Mutating the CDR3 of a nanobody against a YopX domain protein

The target, a YopX protein domain-containing protein or possibly one domain of it: MKNYKAWDKVNKEIVDISFIDFKNKAIVSNYWRYGNSKLLSFEDVDFIECTNMRDRDGSLIYDGDILRFEDKLGTYYSYVYQEPSGEWKVDGLSLYDYSPILEKVGNKFENHNLLKESN

The starting nanobody (VHH): QVQLQESGGGLVQAGGSLRLSCATSTHLSSINNMAWFRQAPGKEREFVAVLNLGDGSTDYANSVKNRFTISRDNAKNTVYLQMNSLKPEDTAVYYCAATQARRPFYRSQYYLNWGQGTQVTVSS

Modelled complex:
């Protein structure tokens, strides 16, 4: 149905979702390394929604992705988030307006240290 | 979208002064940062000055520091660039720009709201 990924909170990795079992509250991931599938409980994952917007290099942007502002006085990082209205934002700015000129460099799950340095 | 309109450009002799104005279509309180850029023929737009409308802080390009002053008049919804001790190398089209970003931007590509520009020509 949707372009979703999942953050595996136990194994600390982002996984693709092959299908969602709502009855058993689990997902199946075909993130193949050595041909293995993963079964993950809903309580062990955070779902990651696709914004359907692309960065300046054409990469799809997901909820929590980190975008880089490269300015003359320094490099700044901020993550993508959704307001209650449904609007996607980065650093208080419209993601729709700014994503075409910004570069995706990571996500808040795997690259949290980038956010600490941009303060 | 905030609409911006520059004015006050013209021809001036070296050593002279001009004041540029940037009128906005909204109250200045609805804008977080305003900046001036300039562009000489064949060159990229370069940063001149920025004003944080929230805390009043300012910053300037080294080439204009101590000669140019950015300021505001909230009642007129206008930001100014006072340009003193003008030099021929200050000849350019001057643009004002605005952003809702909480931090000032120094690269023109991060400003998405621009005026149409006003020509400043400084003769020898």
């Amino acid at each position: 149905m949707k372009n979703y990924k999942a953050w595996d909170k136990v194994n600390k990795e982002i996984v693709d979702i092959s299908f969602i079992d709502f009855k058993n509250k689990a997902i199946v991931s075909n993130y193949w390394r050595y041909g293995n599938s993963k079964l993950l409980s809903f309580e062990d994952v955070d779902f990651i929604e696709c914004t359907n917007m692309r960065d300046r290099d054409g990469s799809l942007i997901y909820d929590g992705d980190i975008l880089r502002f490269e300015d003359k006085l320094g490099t700044y990082y901020s993550y993508v988030y959704q307001e209650p209205s449904g609007e996607w934002k980065v650093d208080g700015l419209s993601l729709y307006d700014y994503s075409p000129i910004l570069e995706k460099v990571g996500n808040k799950f795997e690259n949290h240290n980038l956010l600490k340095e941009s303060n | 979208q905030v609409q911006l309109q520059e004015s006050g450009g013209g021809l001036v002799q070296a050593g002279g002064s001009l004041r540029l104005s940037c009128a906005t279509s909204t109250h200045l309180s609805s804008i977080n940062n305003m900046a001036w850029f300039r562009q000489a023929p064949g060159k990229e737009r370069e940063f001149v000055a920025v004003l944080n409308l929230g805390d009043g802080s300012t910053d300037y390009a080294n080439s204009v520091k101590n000669r140019f002053t950015i300021s505001r008049d909230n009642a007129k919804n206008t930001v100014y660039l006072q340009m003193n001790s003008l030099k021929p190398e200050d000849t350019a089209v001057y643009y004002c720009a605005a952003t809702q970003a909480r931090r000032p931007f120094y690269r023109s590509q991060y400003y998405l709201n621009w005026g149409q520009g006003t020509q400043v020509t400084v003769s020898s």

The site on the target comprised strand residues F69, E70, D71, Y76 and Y81, helix residues Y98 and I101, and loop residues K72, L73, D91, G92, L93, L102 and S118. It mixed aromatic and aliphatic surface with acidic groups, and the nanobody met it through CDR3. Numbering runs sequentially along each chain and follows no antibody scheme.

All structures and effects described here were computed, with no experimental measurement. Each step mutated the working design, meaning the best nanobody up to that point, and was compared with it.

Step 1 made A101->F/Y106->V, and predicted binding was greatly reduced. Binder A101 had rested against target L93, while Y106 lay along target D71 and L73. The variant could not be placed reliably, so its new contacts were unknown. A phenyl ring may have been too large for the alanine's space, or the branched valine may have disturbed the loop.

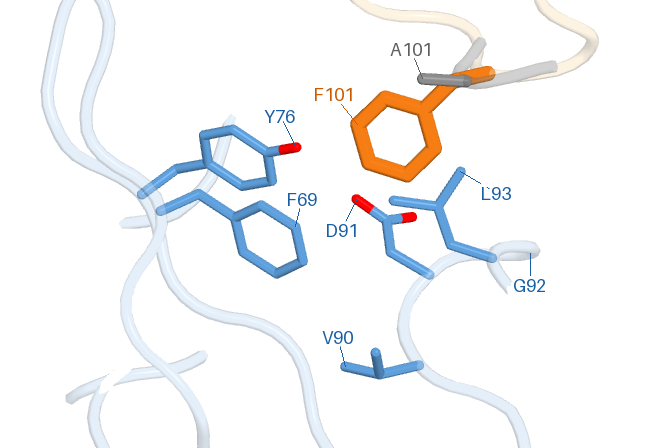
A101->F near target F69, Y76, D91 and L93, with the old side chain in gray, the new one in orange and target residues in blue. Throughout, dashed lines are the polar contacts of just the one model drawn; the text follows the consensus of the predictions, so the two can differ.

With R102->Y/Y110->D in step 2, predicted affinity fell steeply, and no dependable binding mode emerged. Binder R102 had only grazed target D91, but Y110 had covered target F69, E70, D71 and I101 and hydrogen-bonded to the E70 backbone. Aspartate would give up that ring and bring negative charge toward acidic residues, which made it the likelier culprit.

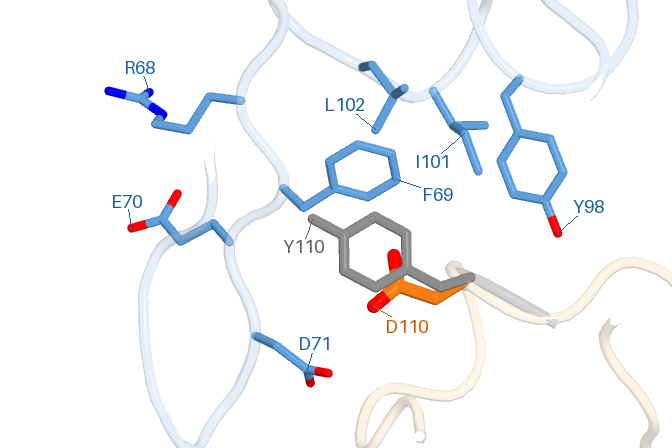
Y110->D laid onto the earlier pose, beside target F69, E70, D71, Y98 and I101.

Step 3, T99->I/Y106->W/L112->I, underperformed badly in silico. Binder T99 had been at the fringe of target L93 and Y98, Y106 against target D71 and L73, and L112 against target D97 and Y98. All the replacements were hydrophobic and looked plausible for packing. The complex became uncertain nonetheless, and the old contacts did not explain why.

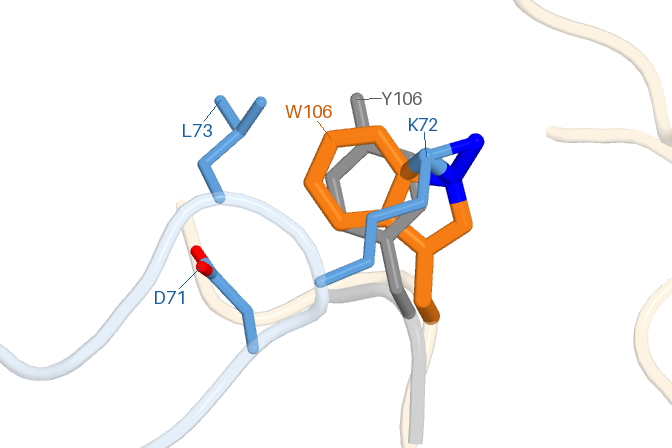
Y106->W with target D71, K72 and L73.

In step 4, F105->I/Y106->H/Y110->K was computed to be highly unfavorable. Binder F105 had leaned on target F69 and L93, and Y110 had also touched F69. Removing both rings while shrinking a neighboring one probably stripped away much of the nonpolar contact, although there was no trustworthy model of the variant to confirm it.

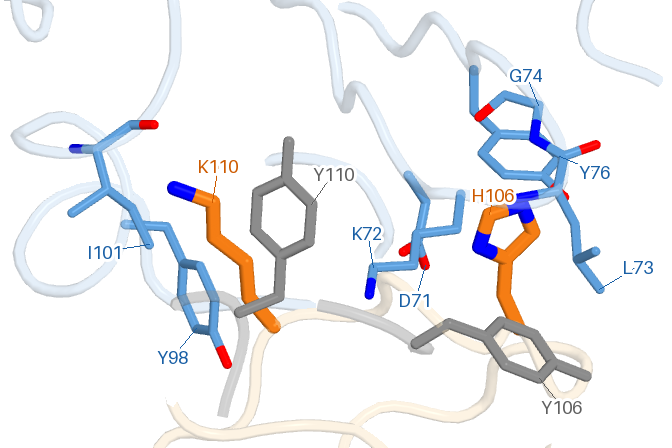
Y110->K and Y106->H superposed on the earlier pose, near target D71, K72, L73 and Y98.

Step 5 tried Y106->N/Y110->V, which sharply reduced predicted binding and left the nanobody without a clear placement. Valine is hydrophobic, but it lacks both the reach of binder Y110 and the hydroxyl for bonding to the target E70 backbone. Asparagine would also offer target L73 less surface. Either loss could have contributed.

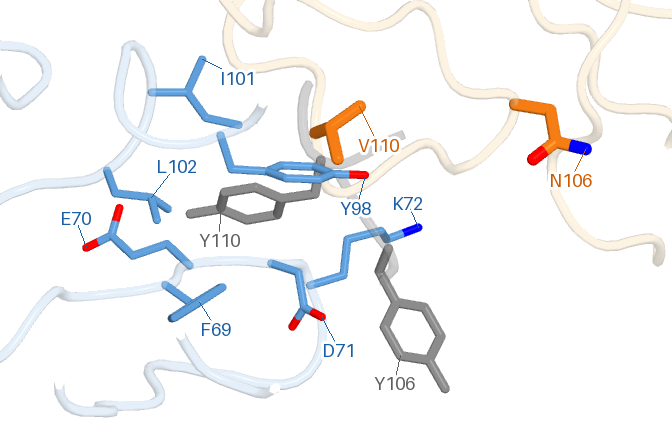
Y110->V and Y106->N among target F69, E70, D71, K72 and Y98.

Step 6 combined Y106->P/Y110->F/L112->N, and predicted affinity dropped far below that of the working design. No reliable complex was obtained. Phenylalanine kept the ring at binder position 110 but lost the hydroxyl. Proline has no backbone NH, so it probably broke the main-chain hydrogen bond from position 106 to target D71, and asparagine replaced a leucine that had lain against target Y98. The hydroxyl's own value could not be separated out.

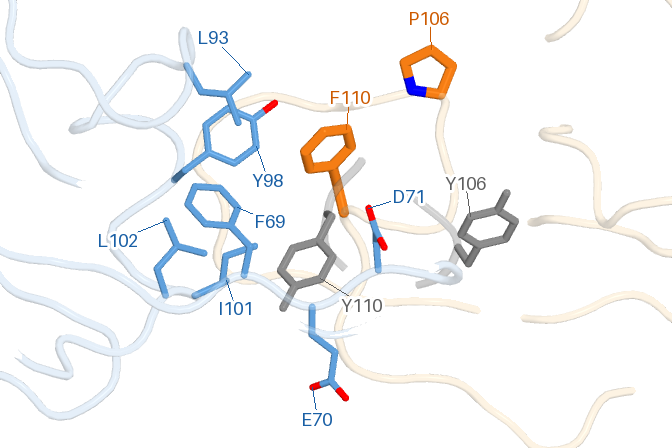
Y110->F and Y106->P alongside target F69, E70, D71 and Y98.

Step 7 introduced R103->H/F105->D/Q109->L and underperformed by a wide margin in silico, with the binding mode unresolved. Binder R103 had lain on target Y76 and formed a salt bridge with target D91, which a shorter, mostly neutral histidine would struggle to match. Aspartate at 105 would put a charge against hydrophobic target F69 and L93. Binder Q109 had hardly reached target I101.

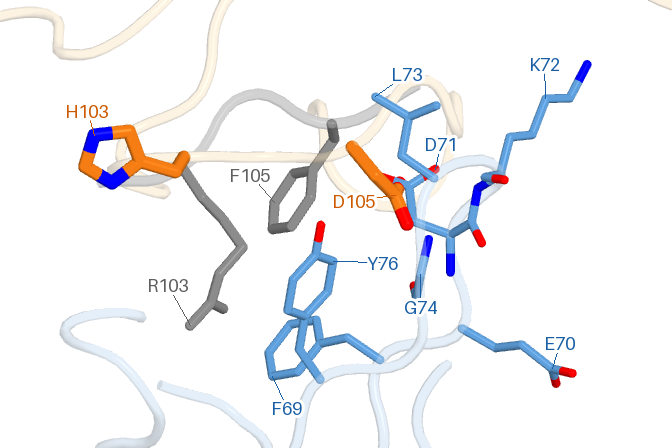
R103->H and F105->D overlaid on the earlier pose, with target F69, D71, L73 and Y76.

For A101->L/F105->Y/R107->A in step 8, predicted binding was much reduced. Binder R107 had run along target E70, D71 and K72 and hydrogen-bonded to the E70 backbone, contacts largely beyond alanine's reach. The other mutations both added bulk beside target L93. Crowding was therefore possible too, but the model was too uncertain to tell.

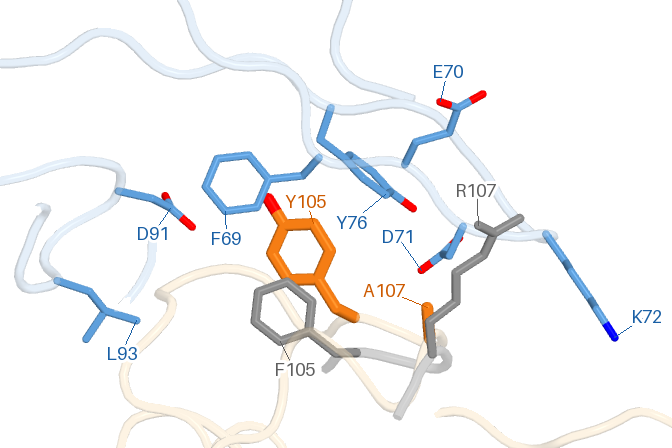
F105->Y and R107->A next to target F69, E70, D71, K72 and L93.

Step 9, Q109->F/Y110->K, was computed to be strongly unfavorable and gave no convincing complex. A lysine might seem suited to target E70 and D71, but it cannot supply the flat face that binder Y110 had presented to target F69. A new ring one position earlier apparently did not compensate.

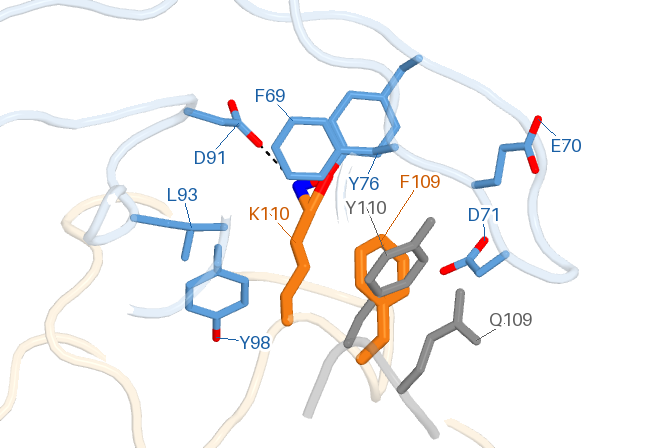
Y110->K and Q109->F with target F69, E70, D71 and Y98.

Step 10 made R103->Y/Y110->N, and predicted affinity fell heavily. The mutations removed the binder's charged partner for target D91 along with a ring that had covered target F69. They plausibly loosened both parts of the interface at once, and the nanobody no longer had a well-defined position.

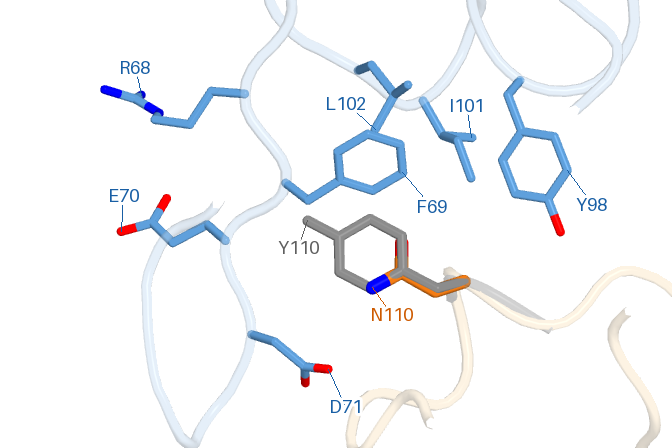
Y110->N placed on the earlier pose, near target F69, E70, Y98 and I101.

In step 11, Q100->I/Y106->Q/L112->G improved predicted binding and became the working design. Binder Q100 had only brushed target L93, whereas isoleucine packed against both G92 and L93. Glutamine at 106 kept the backbone hydrogen bond to target D71 and the contact with L73, so a ring was not required there. Glycine at 112 gave up most of the leucine's contact.

The rest of the loop adjusted as well. Binder R103 gained a backbone hydrogen bond to target D91, Q109 settled against target I101, and F105 exchanged target L93 for D71. Binder Y110 lost its packing against target D71 and its backbone bond to Y98. The new hydrophobic contact at 100 was an attractive explanation for the gain, but no mutation was tested alone.

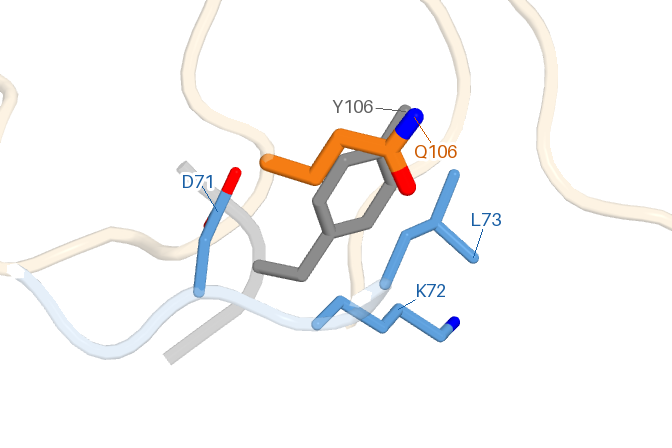
Y106->Q beside target D71, K72 and L73.

Step 12 added R102->K/F105->L/Y111->W and greatly underperformed the new working design in silico. Binder R102 had by then come to hydrogen-bond with target Y81 and D91. Lysine kept the D91 contacts but lost the bond to Y81. Leucine at 105 still touched target F69 and D71 and also reached Y76, while position 111 stayed peripheral. Binder I100 slipped off target L93, although Y110 and G112 gained backbone bonds to target Y98. Losing the guanidinium, the aromatic ring or the L93 packing presumably outweighed those gains.

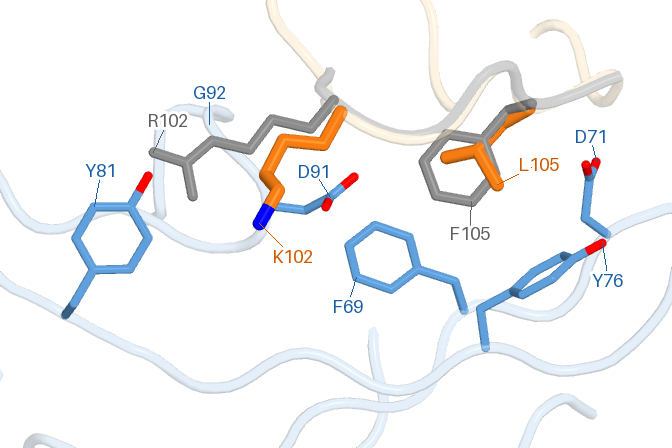
F105->L and R102->K among target F69, D71, Y76, Y81 and D91.

With A101->Q/R103->V in step 13, predicted binding was severely reduced and the model gave no credible placement. Binder R103 had been packing against target Y76, pairing with D91 and hydrogen-bonding to the backbones of target Y77 and S118. Valine's side chain can make none of those polar interactions. Glutamine may also have been too large for the space next to target L93.

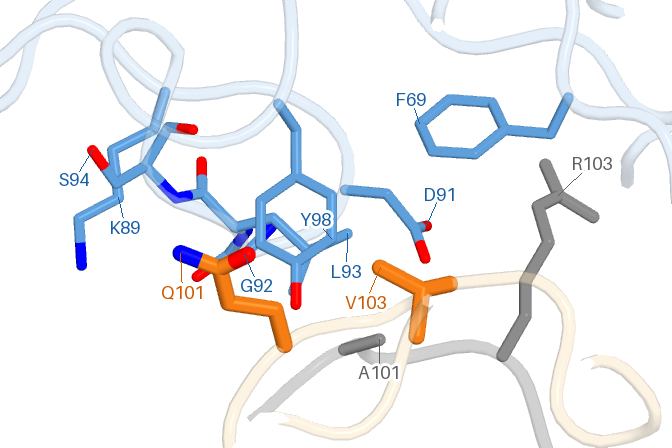
R103->V and A101->Q laid onto the earlier pose, by target D91, G92 and L93.

Step 14, R103->K/Y110->R, was computed to be very unfavorable. Lysine preserved the charge facing target D91 but not arginine's broad hydrogen-bonding group. Arginine at 110 replaced a ring that had sat against target F69, E70 and Y98. The new contacts could not be determined, but the result suggested that positive charge near the target's acids was no substitute for shape.

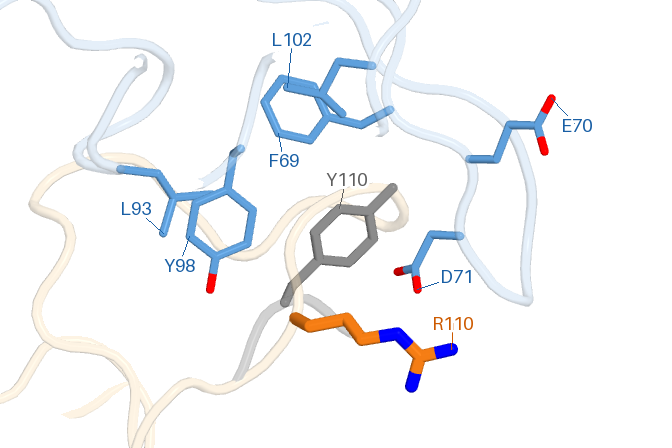
Y110->R superposed on the earlier pose, with target F69, E70, D71 and Y98.

Step 15 made I100->P/R107->S, and predicted affinity rose, so both mutations were carried forward. Proline kept the packing against target G92 and L93 and may have stiffened the loop in a useful shape. Serine gave up the arginine's packing on target D71 and K72, but it retained the backbone bond to D71 and added a side-chain hydrogen bond to that residue. A short hydroxyl can engage a carboxylate with little loss of flexibility. Either mutation, or both, could have produced the gain.

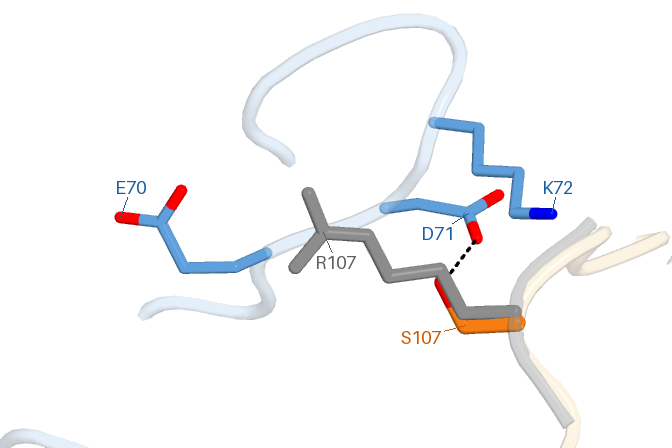
R107->S near target E70, D71 and K72.

In step 16, F105->L/Q106->E/S107->N lowered predicted affinity by a large margin. Leucine at binder position 105 touched target D71 but no longer F69. Glutamate kept the glutamine's contacts with target D71, K72 and L73, though its charge near D71 may have been costly. Asparagine traded the serine's side-chain bond to target D71 for one to the E70 backbone. Binder Y110 stopped packing against target E70 and gained a backbone bond to Y98. Leucine had kept its F69 contact in step 12, which also fared poorly, so that contact alone could not explain both results.

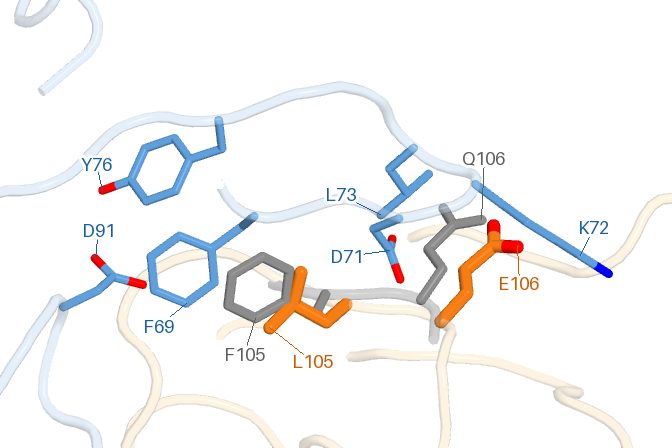
Q106->E and F105->L alongside target F69, D71, K72 and L73.

Step 17 tried S107->N/Y110->N/G112->F, which underperformed drastically in silico and yielded no reliable structure. It removed the binder serine that had bonded to target D71 and the ring that had lain against target F69 and Y98. Phenylalanine at 112, also near target Y98, brought no rescue and may have restricted a backbone that glycine had left free.

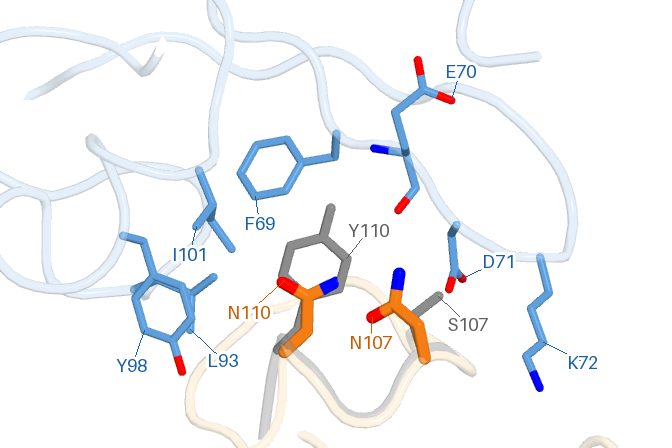
Y110->N and S107->N overlaid on the earlier pose, near target F69, E70, D71 and Y98.

Step 18, A101->S/Q109->S, reduced predicted binding, though less severely, and was not kept. Serine at 101 stayed against target L93 and gained a hydrogen bond to D91, but neighboring binder R102 lost its backbone bonds and packing with that same aspartate. The new bond seemed to have displaced better ones. The shorter side chain at 109 also lost most of its contact with target I101, which may have added to the cost.

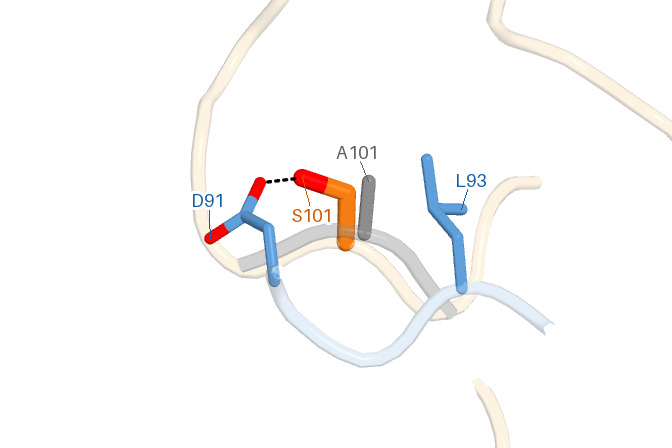
A101->S with target D91 and L93.

The best design overall was the one from step 15, carrying Q100->P/Y106->Q/R107->S/L112->G relative to the start. It far outperformed the starting nanobody in silico, and its interface was predicted with confidence.

Its sequence: QVQLQESGGGLVQAGGSLRLSCATSTHLSSINNMAWFRQAPGKEREFVAVLNLGDGSTDYANSVKNRFTISRDNAKNTVYLQMNSLKPEDTAVYYCAATPARRPFQSSQYYGNWGQGTQVTVSS

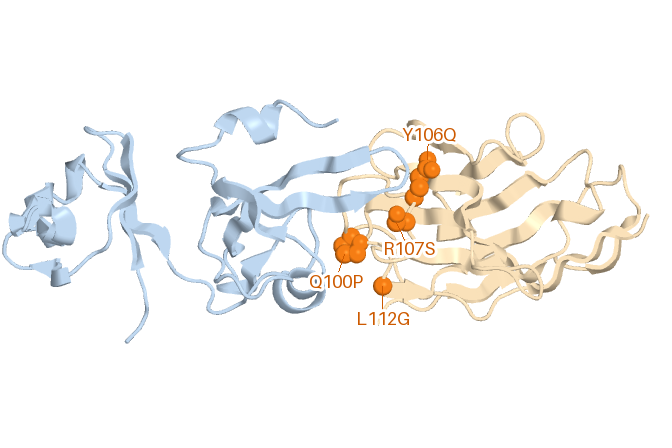
The whole final complex, with the target in pale blue, the nanobody in pale orange and side chains that differ from the start as orange spheres.

For this target, the predictions favored a CDR3 that covered the hydrophobic surface while hydrogen-bonding to target D71 and D91. Aromatic binder residues F105 and Y110 shared target F69, with Y110 also reaching target Y98 and the E70 backbone. Binder R102 and R103 held target D91 through their backbones and lay against target Y81 and Y76, respectively. Every variant that replaced one of these residues had much lower predicted affinity, even with similar side chains, although other mutations were always present.

Around that core, the predictions favored a compact nonpolar residue such as proline at binder position 100 and alanine at 101, both against target L93. They also favored neutral polar residues at 106 and 107 with their backbones bonded to target D71, glutamine at 109 to reach target I101, and, in this combination, glycine at 112. They argued against combinations that put bulk at 101, charged or small residues in place of the rings at 105 and 110, acidic side chains near target E70 and D71, or a new hydrogen bond that competed with the loop's existing hold on target D91.